# Shaping a minibinder for a Thermus thermophilus protein

The target, a probable acetyltransferase of phosphonate metabolism: MPWPDPIVAPTARVRGSQLARYTCVGEESVLEESVLGDYSYVMERCFLQNAHLGRFVSVAAHVCLGAPEHPLDRPSTHHFTYRSAQYGLGEDGKAFFHWRGLQKVEVDHDVWIGHGAVVLAGVRIGRGAVVGAGSVVTRDVPPYRASGPTSPPWSTSSW

The starting minibinder, 71 residues long: MEEHIAALRRVAEETRSEQLAFDARVIIDALQRRDEENLPSLLNNAGRAAHSNSGEASRELRRLVEELRAL

In silico complex, binder last:
Amino acid sequence: MPWPDPIVAPTARVRGSQLARYTCVGEESVLEESVLGDYSYVMERCFLQNAHLGRFVSVAAHVCLGAPEHPLDRPSTHHFTYRSAQYGLGEDGKAFFHWRGLQKVEVDHDVWIGHGAVVLAGVRIGRGAVVGAGSVVTRDVPPYRASGPTSPPWSTSSW
Amino acid sequence: MEEHIAALRRVAEETRSEQLAFDARVIIDALQRRDEENLPSLLNNAGRAAHSNSGEASRELRRLVEELRAL
């Protein structure tokens, strides 16, 4: 094993990104402008754009981190004929590009992101949180709290 | 400790899950380096992975995580 150096699968594409020690990027995954903290793992066929992951983060397969919000008016046959502000052109173009520069996904330490989840740009996922498989996360997720009578979901066999 | 490392190697070799294999191998490395600081977090991570997967390797990893936590 080439540890503590990052392990990047041959078909993965890593661009403008920082990978810490004991990290892994699976086959066909794409990381752009992203950061993986120590011991963080991204399985195959993920897409990470401007995603900042802490330590011990587990990202299952087919996850998208940093998905843009849908365009306001995209379903028409010729949607490019609509107002330029909806596509980030004109005076709103500068604001749109600045807004995109602020649209990182923050994933704190010890987070688990389930298979096929989609996390929109700008979302913060708190320490220890679990994002369910196939979820679409549009708002911040609070830190997981283990101070109550319940244990973390993964620590019990009675799901 | 040698018994735990040997069992973790079997999990890593026998599982079809790249995630379980990764988790088993990183725990082996931490045990060999005596990394007391990071081991608890690695065990928590492996426990989540084992719970989310099915099969004999997953059950074996779960047992090993529980045993290692008790030490």

The site consists mostly of target loops rich in aromatic residues. The binder's helix 2 lies against Trp3, Tyr39 and Tyr41, while helix 3 runs from Tyr39 and Phe56 to Trp112 and Trp154. All structures and outcomes here are computed, and none has been tested experimentally.

Each step makes a replacement in the parent sequence, the best design so far.

## Along the contact helices

The binder's Phe22 rests against the target's Trp3, Cys24 and Tyr41. Is the F22M version predicted to bind better than the parent sequence?

No, they are on par. Methionine keeps these partners and reaches Met1, while other contacts come and go. A flexible hydrophobic chain apparently can stand in for the ring, but Phe22 stays.

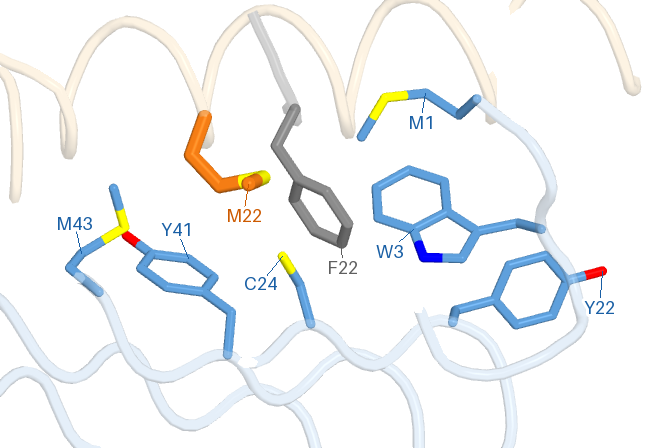
F22M, with the old side chain gray, the new one orange, and target residues including Trp3, Cys24 and Tyr41 blue. Throughout, dashed lines are the polar contacts of just the one model drawn; a bond that most other predictions lack is treated as absent in the text.

The binder's His51 touches the target's Trp159. Does modelled binding get worse or better with H51V?

Most likely neither. Valine finds no lasting partner, which suggests that the Trp159 contact contributes little. His51 remains.

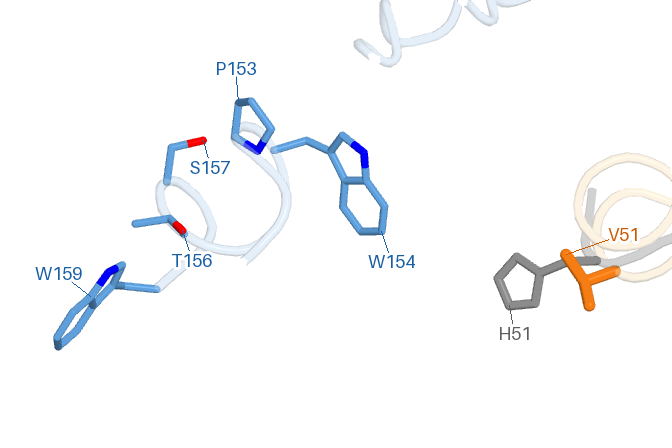
H51V beside the target's Trp154 and Trp159.

Asp23, on binder helix 2, has no stable contact with the target. Would D23N be a gain or a loss for binding?

A large predicted gain. Asparagine hydrogen-bonds to the target's Tyr41. Its neutral amide can donate as well as accept, and probably costs less to withdraw from water than a carboxylate. D23N enters the parent sequence.

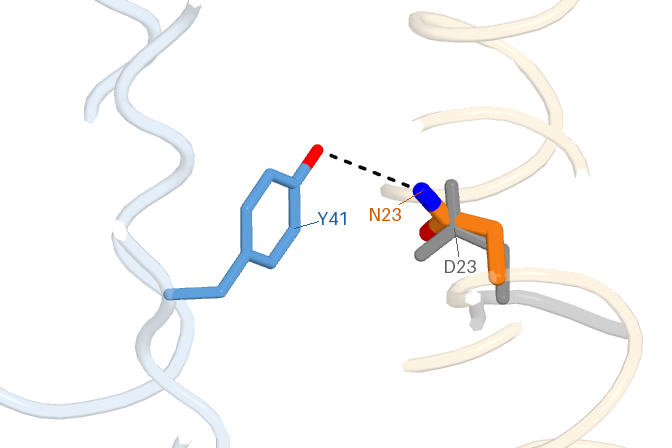
D23N beside the target's Tyr41.

Asn38, on binder helix 3, lies against the target's Tyr39 and Phe56 and hydrogen-bonds to Arg55. Is N38S likely to hurt the interaction?

No, it is predicted to help. Serine keeps both aromatic partners but gives up Arg55, and the binder's Arg48 leaves Trp154. These losses do not explain the improvement, though a smaller residue may fit more easily. N38S is carried forward.

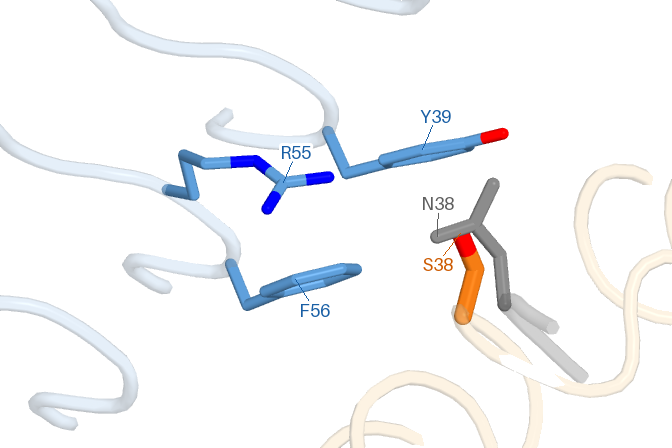
N38S with the target's Tyr39, Arg55 and Phe56.

The binder's Ser38 now sits against Tyr39 and Phe56. Is the S38T version a better binder than the parent sequence?

No, it is computed to be poorer. Threonine touches the same rings, but the binder's Asp35 loses its hydrogen bond to Tyr39. The added methyl may crowd this corner, and Ser38 stays.

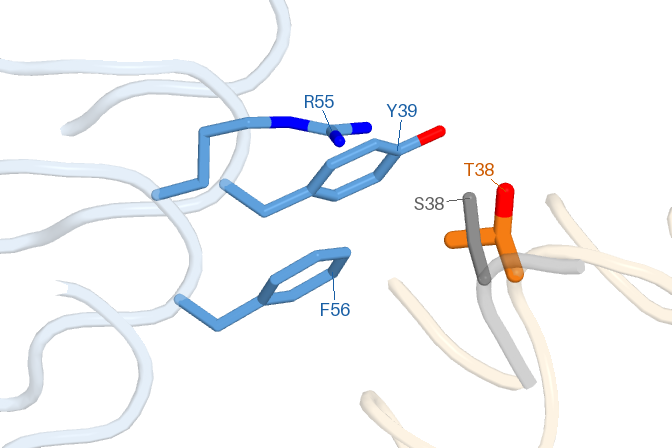
S38T with the target's Tyr39, Arg55 and Phe56.

The binder's Phe22 still meets Trp3, Cys24 and Tyr41. Does binding get worse or better with F22Y?

Neither, by prediction. The ring keeps its partners and adds hydrogen bonds to the backbone of the target's Tyr22 and Tyr39. These may only repay the cost of taking the hydroxyl out of water. Phe22 is retained.

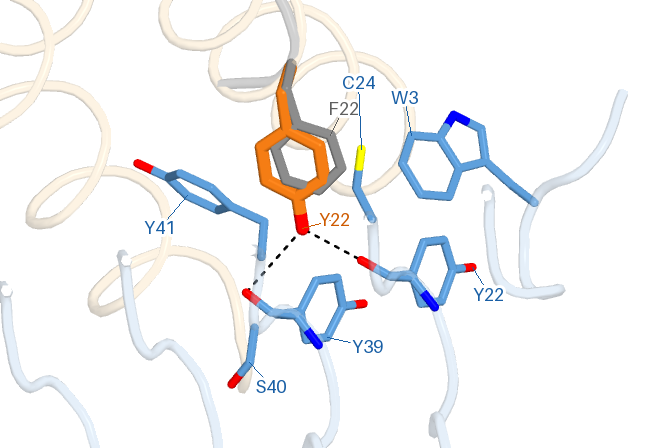
F22Y among the target's Trp3, Tyr22, Tyr39 and Tyr41.

## Around the target's aromatic rings

Leu42, on binder helix 3, nestles against the target's Tyr39 and Phe56. Would L42K be a gain or a loss?

A large predicted loss. Lysine keeps only Tyr39, the binder shifts, and its Gln19 and Asn23 lose their hydrogen bonds to Tyr41. A charge is probably costly in this hydrophobic spot, and Leu42 stays.

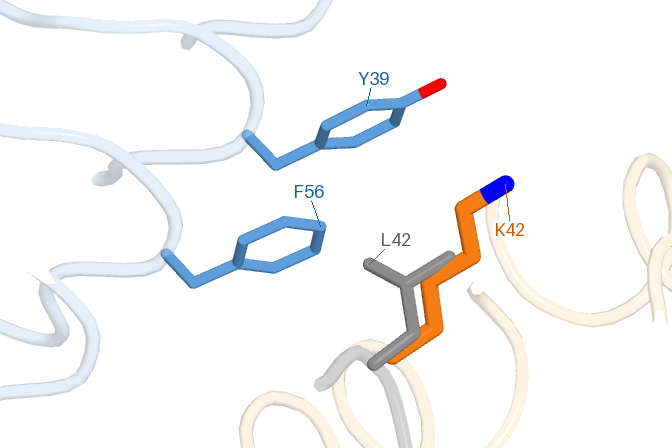
L42K against the target's Tyr39 and Phe56.

The binder's Asn44 leans on the target's Trp154. Is N44S likely to hurt the interaction?

Yes, weaker binding is predicted. Serine only grazes the indole, presumably being too short to cover it. Asn44 is kept.

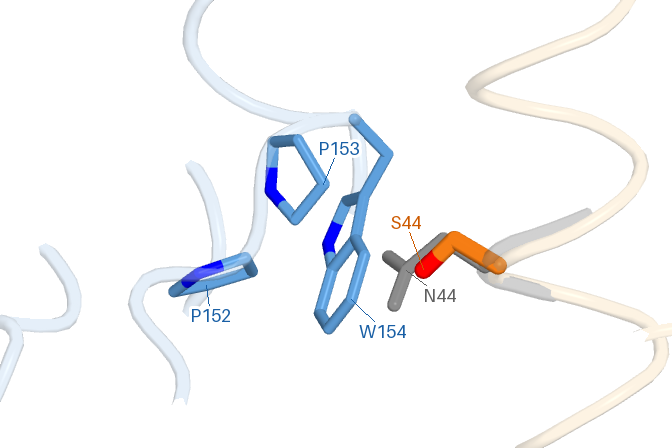
N44S near the target's Pro152, Pro153 and Trp154.

Gln19, on binder helix 2, hydrogen-bonds to the target's Tyr41 and lies against it, Met43 and Trp112. Does the Q19W version bind better than the parent sequence?

No, it is modelled as a poorer binder and set aside. Tryptophan touches Tyr41, Met43 and Ser58, but neither it nor the binder's Asn23 hydrogen-bonds to Tyr41. Its bulk seems to disrupt that polar arrangement.

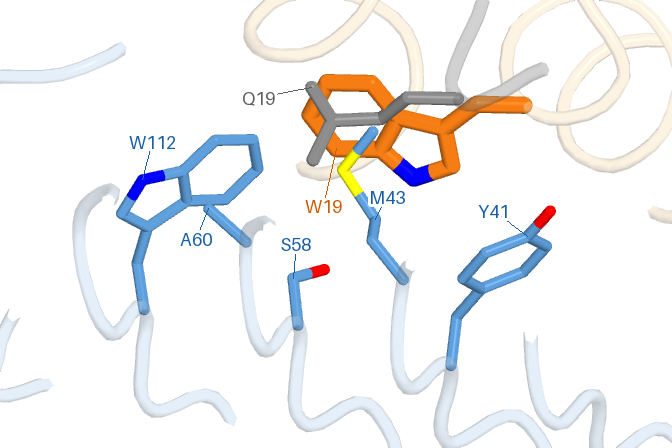
Q19W among the target's Tyr41, Met43, Ser58 and Trp112.

Ala50, on binder helix 3, makes no sustained target contact. Does binding get worse or better with A50V?

Far worse, by prediction, so Ala50 remains. Valine has no lasting target partner either, yet the binder's Asn23 and Asn45 lose their hydrogen bonds to Tyr41 and the Phe56 backbone, respectively. The branched side chain may disturb the helix or its packing within the binder.

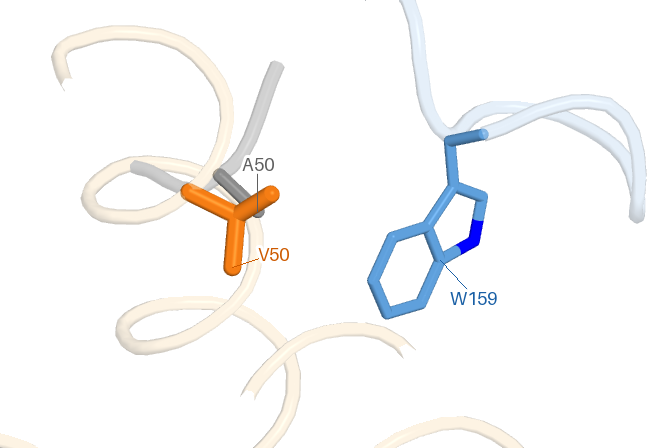
A50V with the target's Trp159.

The binder's Arg48 rests on the target's Trp112 and hydrogen-bonds to the backbone of Asp110 and Gly128. Would R48Q be a gain or a loss?

A predicted loss. Glutamine touches Trp112 and Trp154 but forms neither backbone bond, probably lacking arginine's reach and array of donors. Arg48 stays.

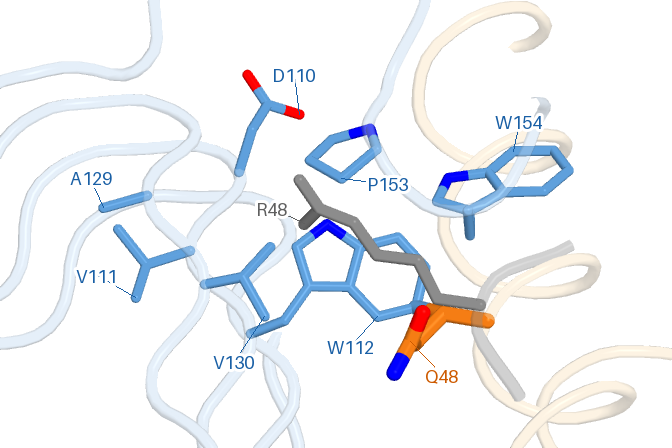
R48Q among the target's Asp110, Trp112 and Trp154.

The binder's Asn44 still lies against Trp154. Is N44D likely to hurt the interaction?

Yes, it is predicted to hurt badly, and is dropped. Aspartate holds no steady target contact. Since it is about the size of asparagine, the likely cause is its charge or the missing amide donor.

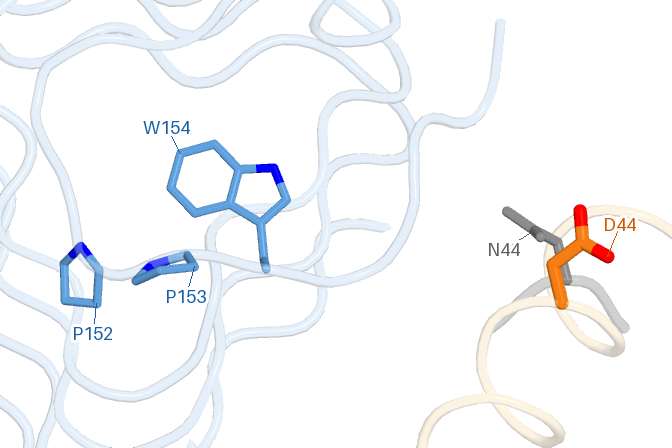
N44D near the target's Pro152, Pro153 and Trp154.

## Around the target's Phe56, Tyr41 and Trp112

Ser41, on binder helix 3, touches the target's Phe56 and hydrogen-bonds to Asp110. Is the S41H version a better binder than the parent sequence?

Yes, it is predicted to be better. Histidine preserves both contacts and also presses against Asp110, while the binder's Arg48 and His51 pick up Trp154. The ring plausibly fills more space while remaining a polar partner. S41H joins the parent sequence.

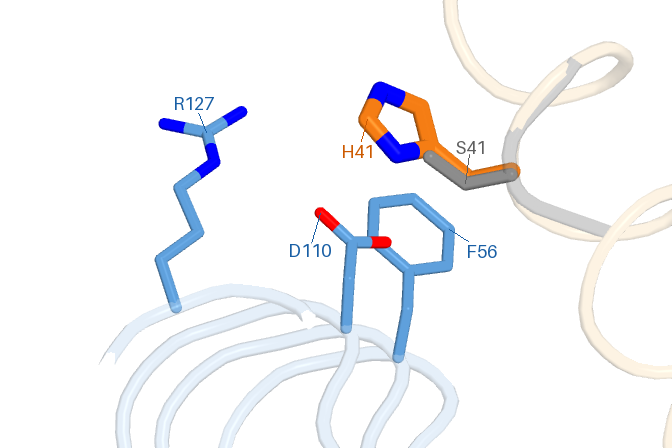
S41H with the target's Phe56, Asp110 and Arg127.

The binder's Gln19 still bonds to Tyr41 and touches Met43 and Trp112. Does modelled binding get worse or better with Q19Y?

Worse, most likely. Tyrosine keeps those neighbours but hydrogen-bonds to the target's Ser58 instead, and the binder's Asn23 also lets go of Tyr41. The new bond apparently cannot compensate, and Gln19 stays.

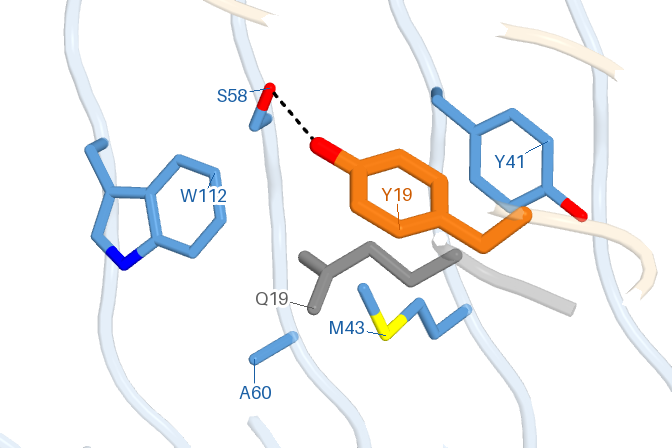
Q19Y among the target's Tyr41, Met43, Ser58 and Trp112.

Q19V puts a short hydrophobic residue in place of that same Tyr41-bonding glutamine. Would it be a gain or a loss?

A computed loss, leaving the parent sequence unchanged. Valine touches Tyr41 and Met43, but the binder shifts and the hydrogen bonds to Tyr41 vanish again. Small and large replacements alike fall short, suggesting that the amide itself matters.

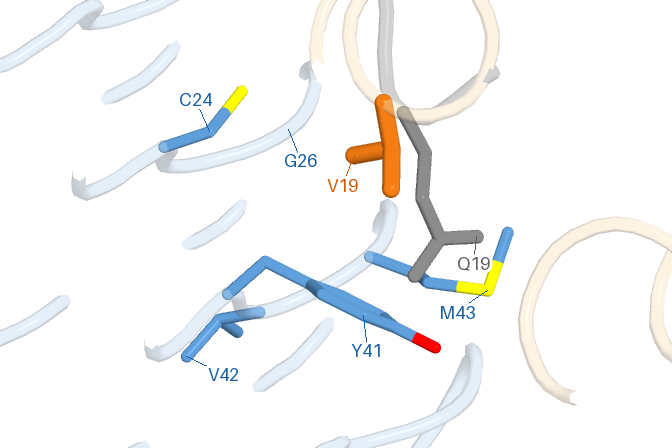
Q19V near the target's Cys24, Tyr41 and Met43, with the old binder laid onto the new pose.

The binder's Leu42 remains against Tyr39 and Phe56. Is L42Y likely to hurt the interaction?

Yes, predicted binding falls sharply, and Leu42 is kept. The binder cannot be placed reliably, so there are no contacts to interpret. Tyrosine may be too bulky or polar here.

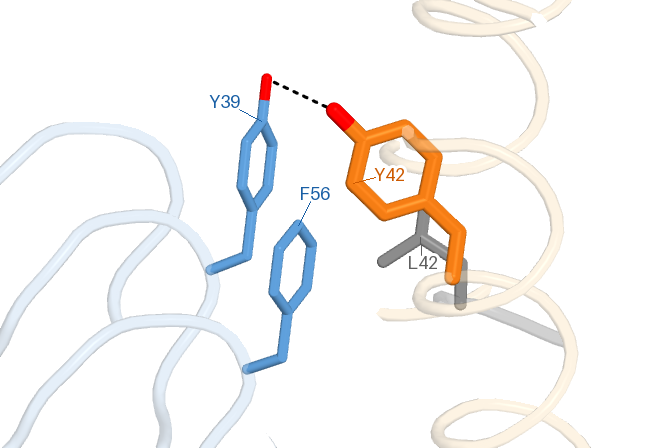
L42Y with the target's Tyr39 and Phe56.

Ser52, on binder helix 3, touches the target's Trp112. Is the S52Y version predicted to bind better than the parent sequence?

No, they are on par, and Ser52 stays. Tyrosine reaches Val130 as well as Trp112, and the binder's Glu37 gains a salt bridge to Arg55. The contacts do not explain why no benefit follows.

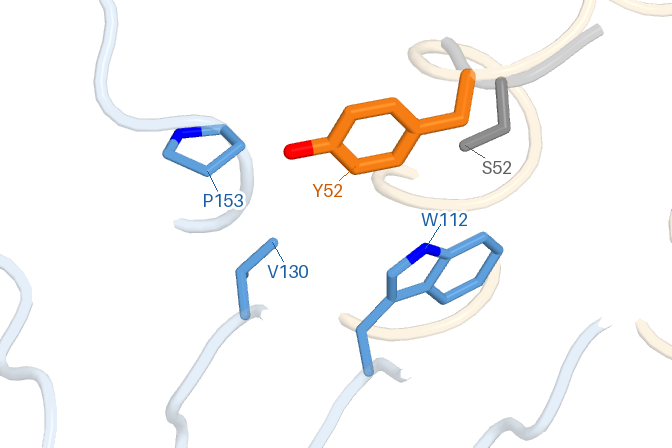
S52Y beside the target's Trp112, Val130 and Pro153.

## The whole interface

The best design, D23N/N38S/S41H, is predicted to bind far better than the start: MEEHIAALRRVAEETRSEQLAFNARVIIDALQRRDEESLPHLLNNAGRAAHSNSGEASRELRRLVEELRAL

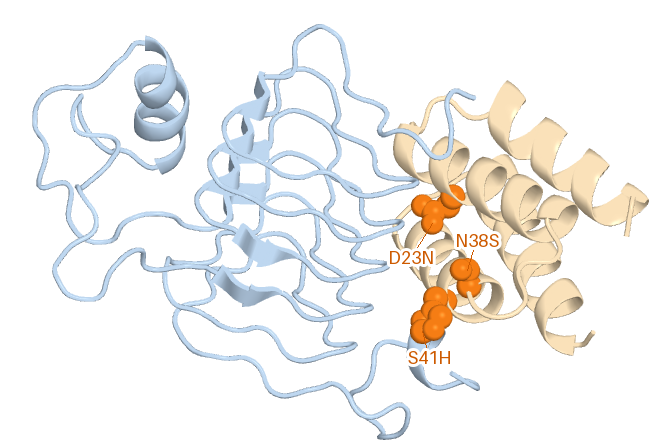
The final complex, with the target pale blue, the binder pale orange and the D23N/N38S/S41H side chains as orange spheres.

On binder helix 2, the predictions favor neutral amides at 19 and 23, both hydrogen-bonded to the target's Tyr41. Position 22 accepts phenylalanine, methionine or tyrosine against the target's Trp3 and Cys24.

On helix 3, they favor a small serine at 38 and a hydrophobic leucine at 42 against the target's Tyr39 and Phe56. They also favor histidine at 41 beside Asp110, asparagine at 44 on Trp154, and arginine at 48 reaching the target backbone. Positions 51 and 52 seem more forgiving.

The predictions argue most strongly against aspartate at binder positions 23 and 44, lysine or tyrosine at 42, and valine at 50, where a residue with no steady target contact still matters.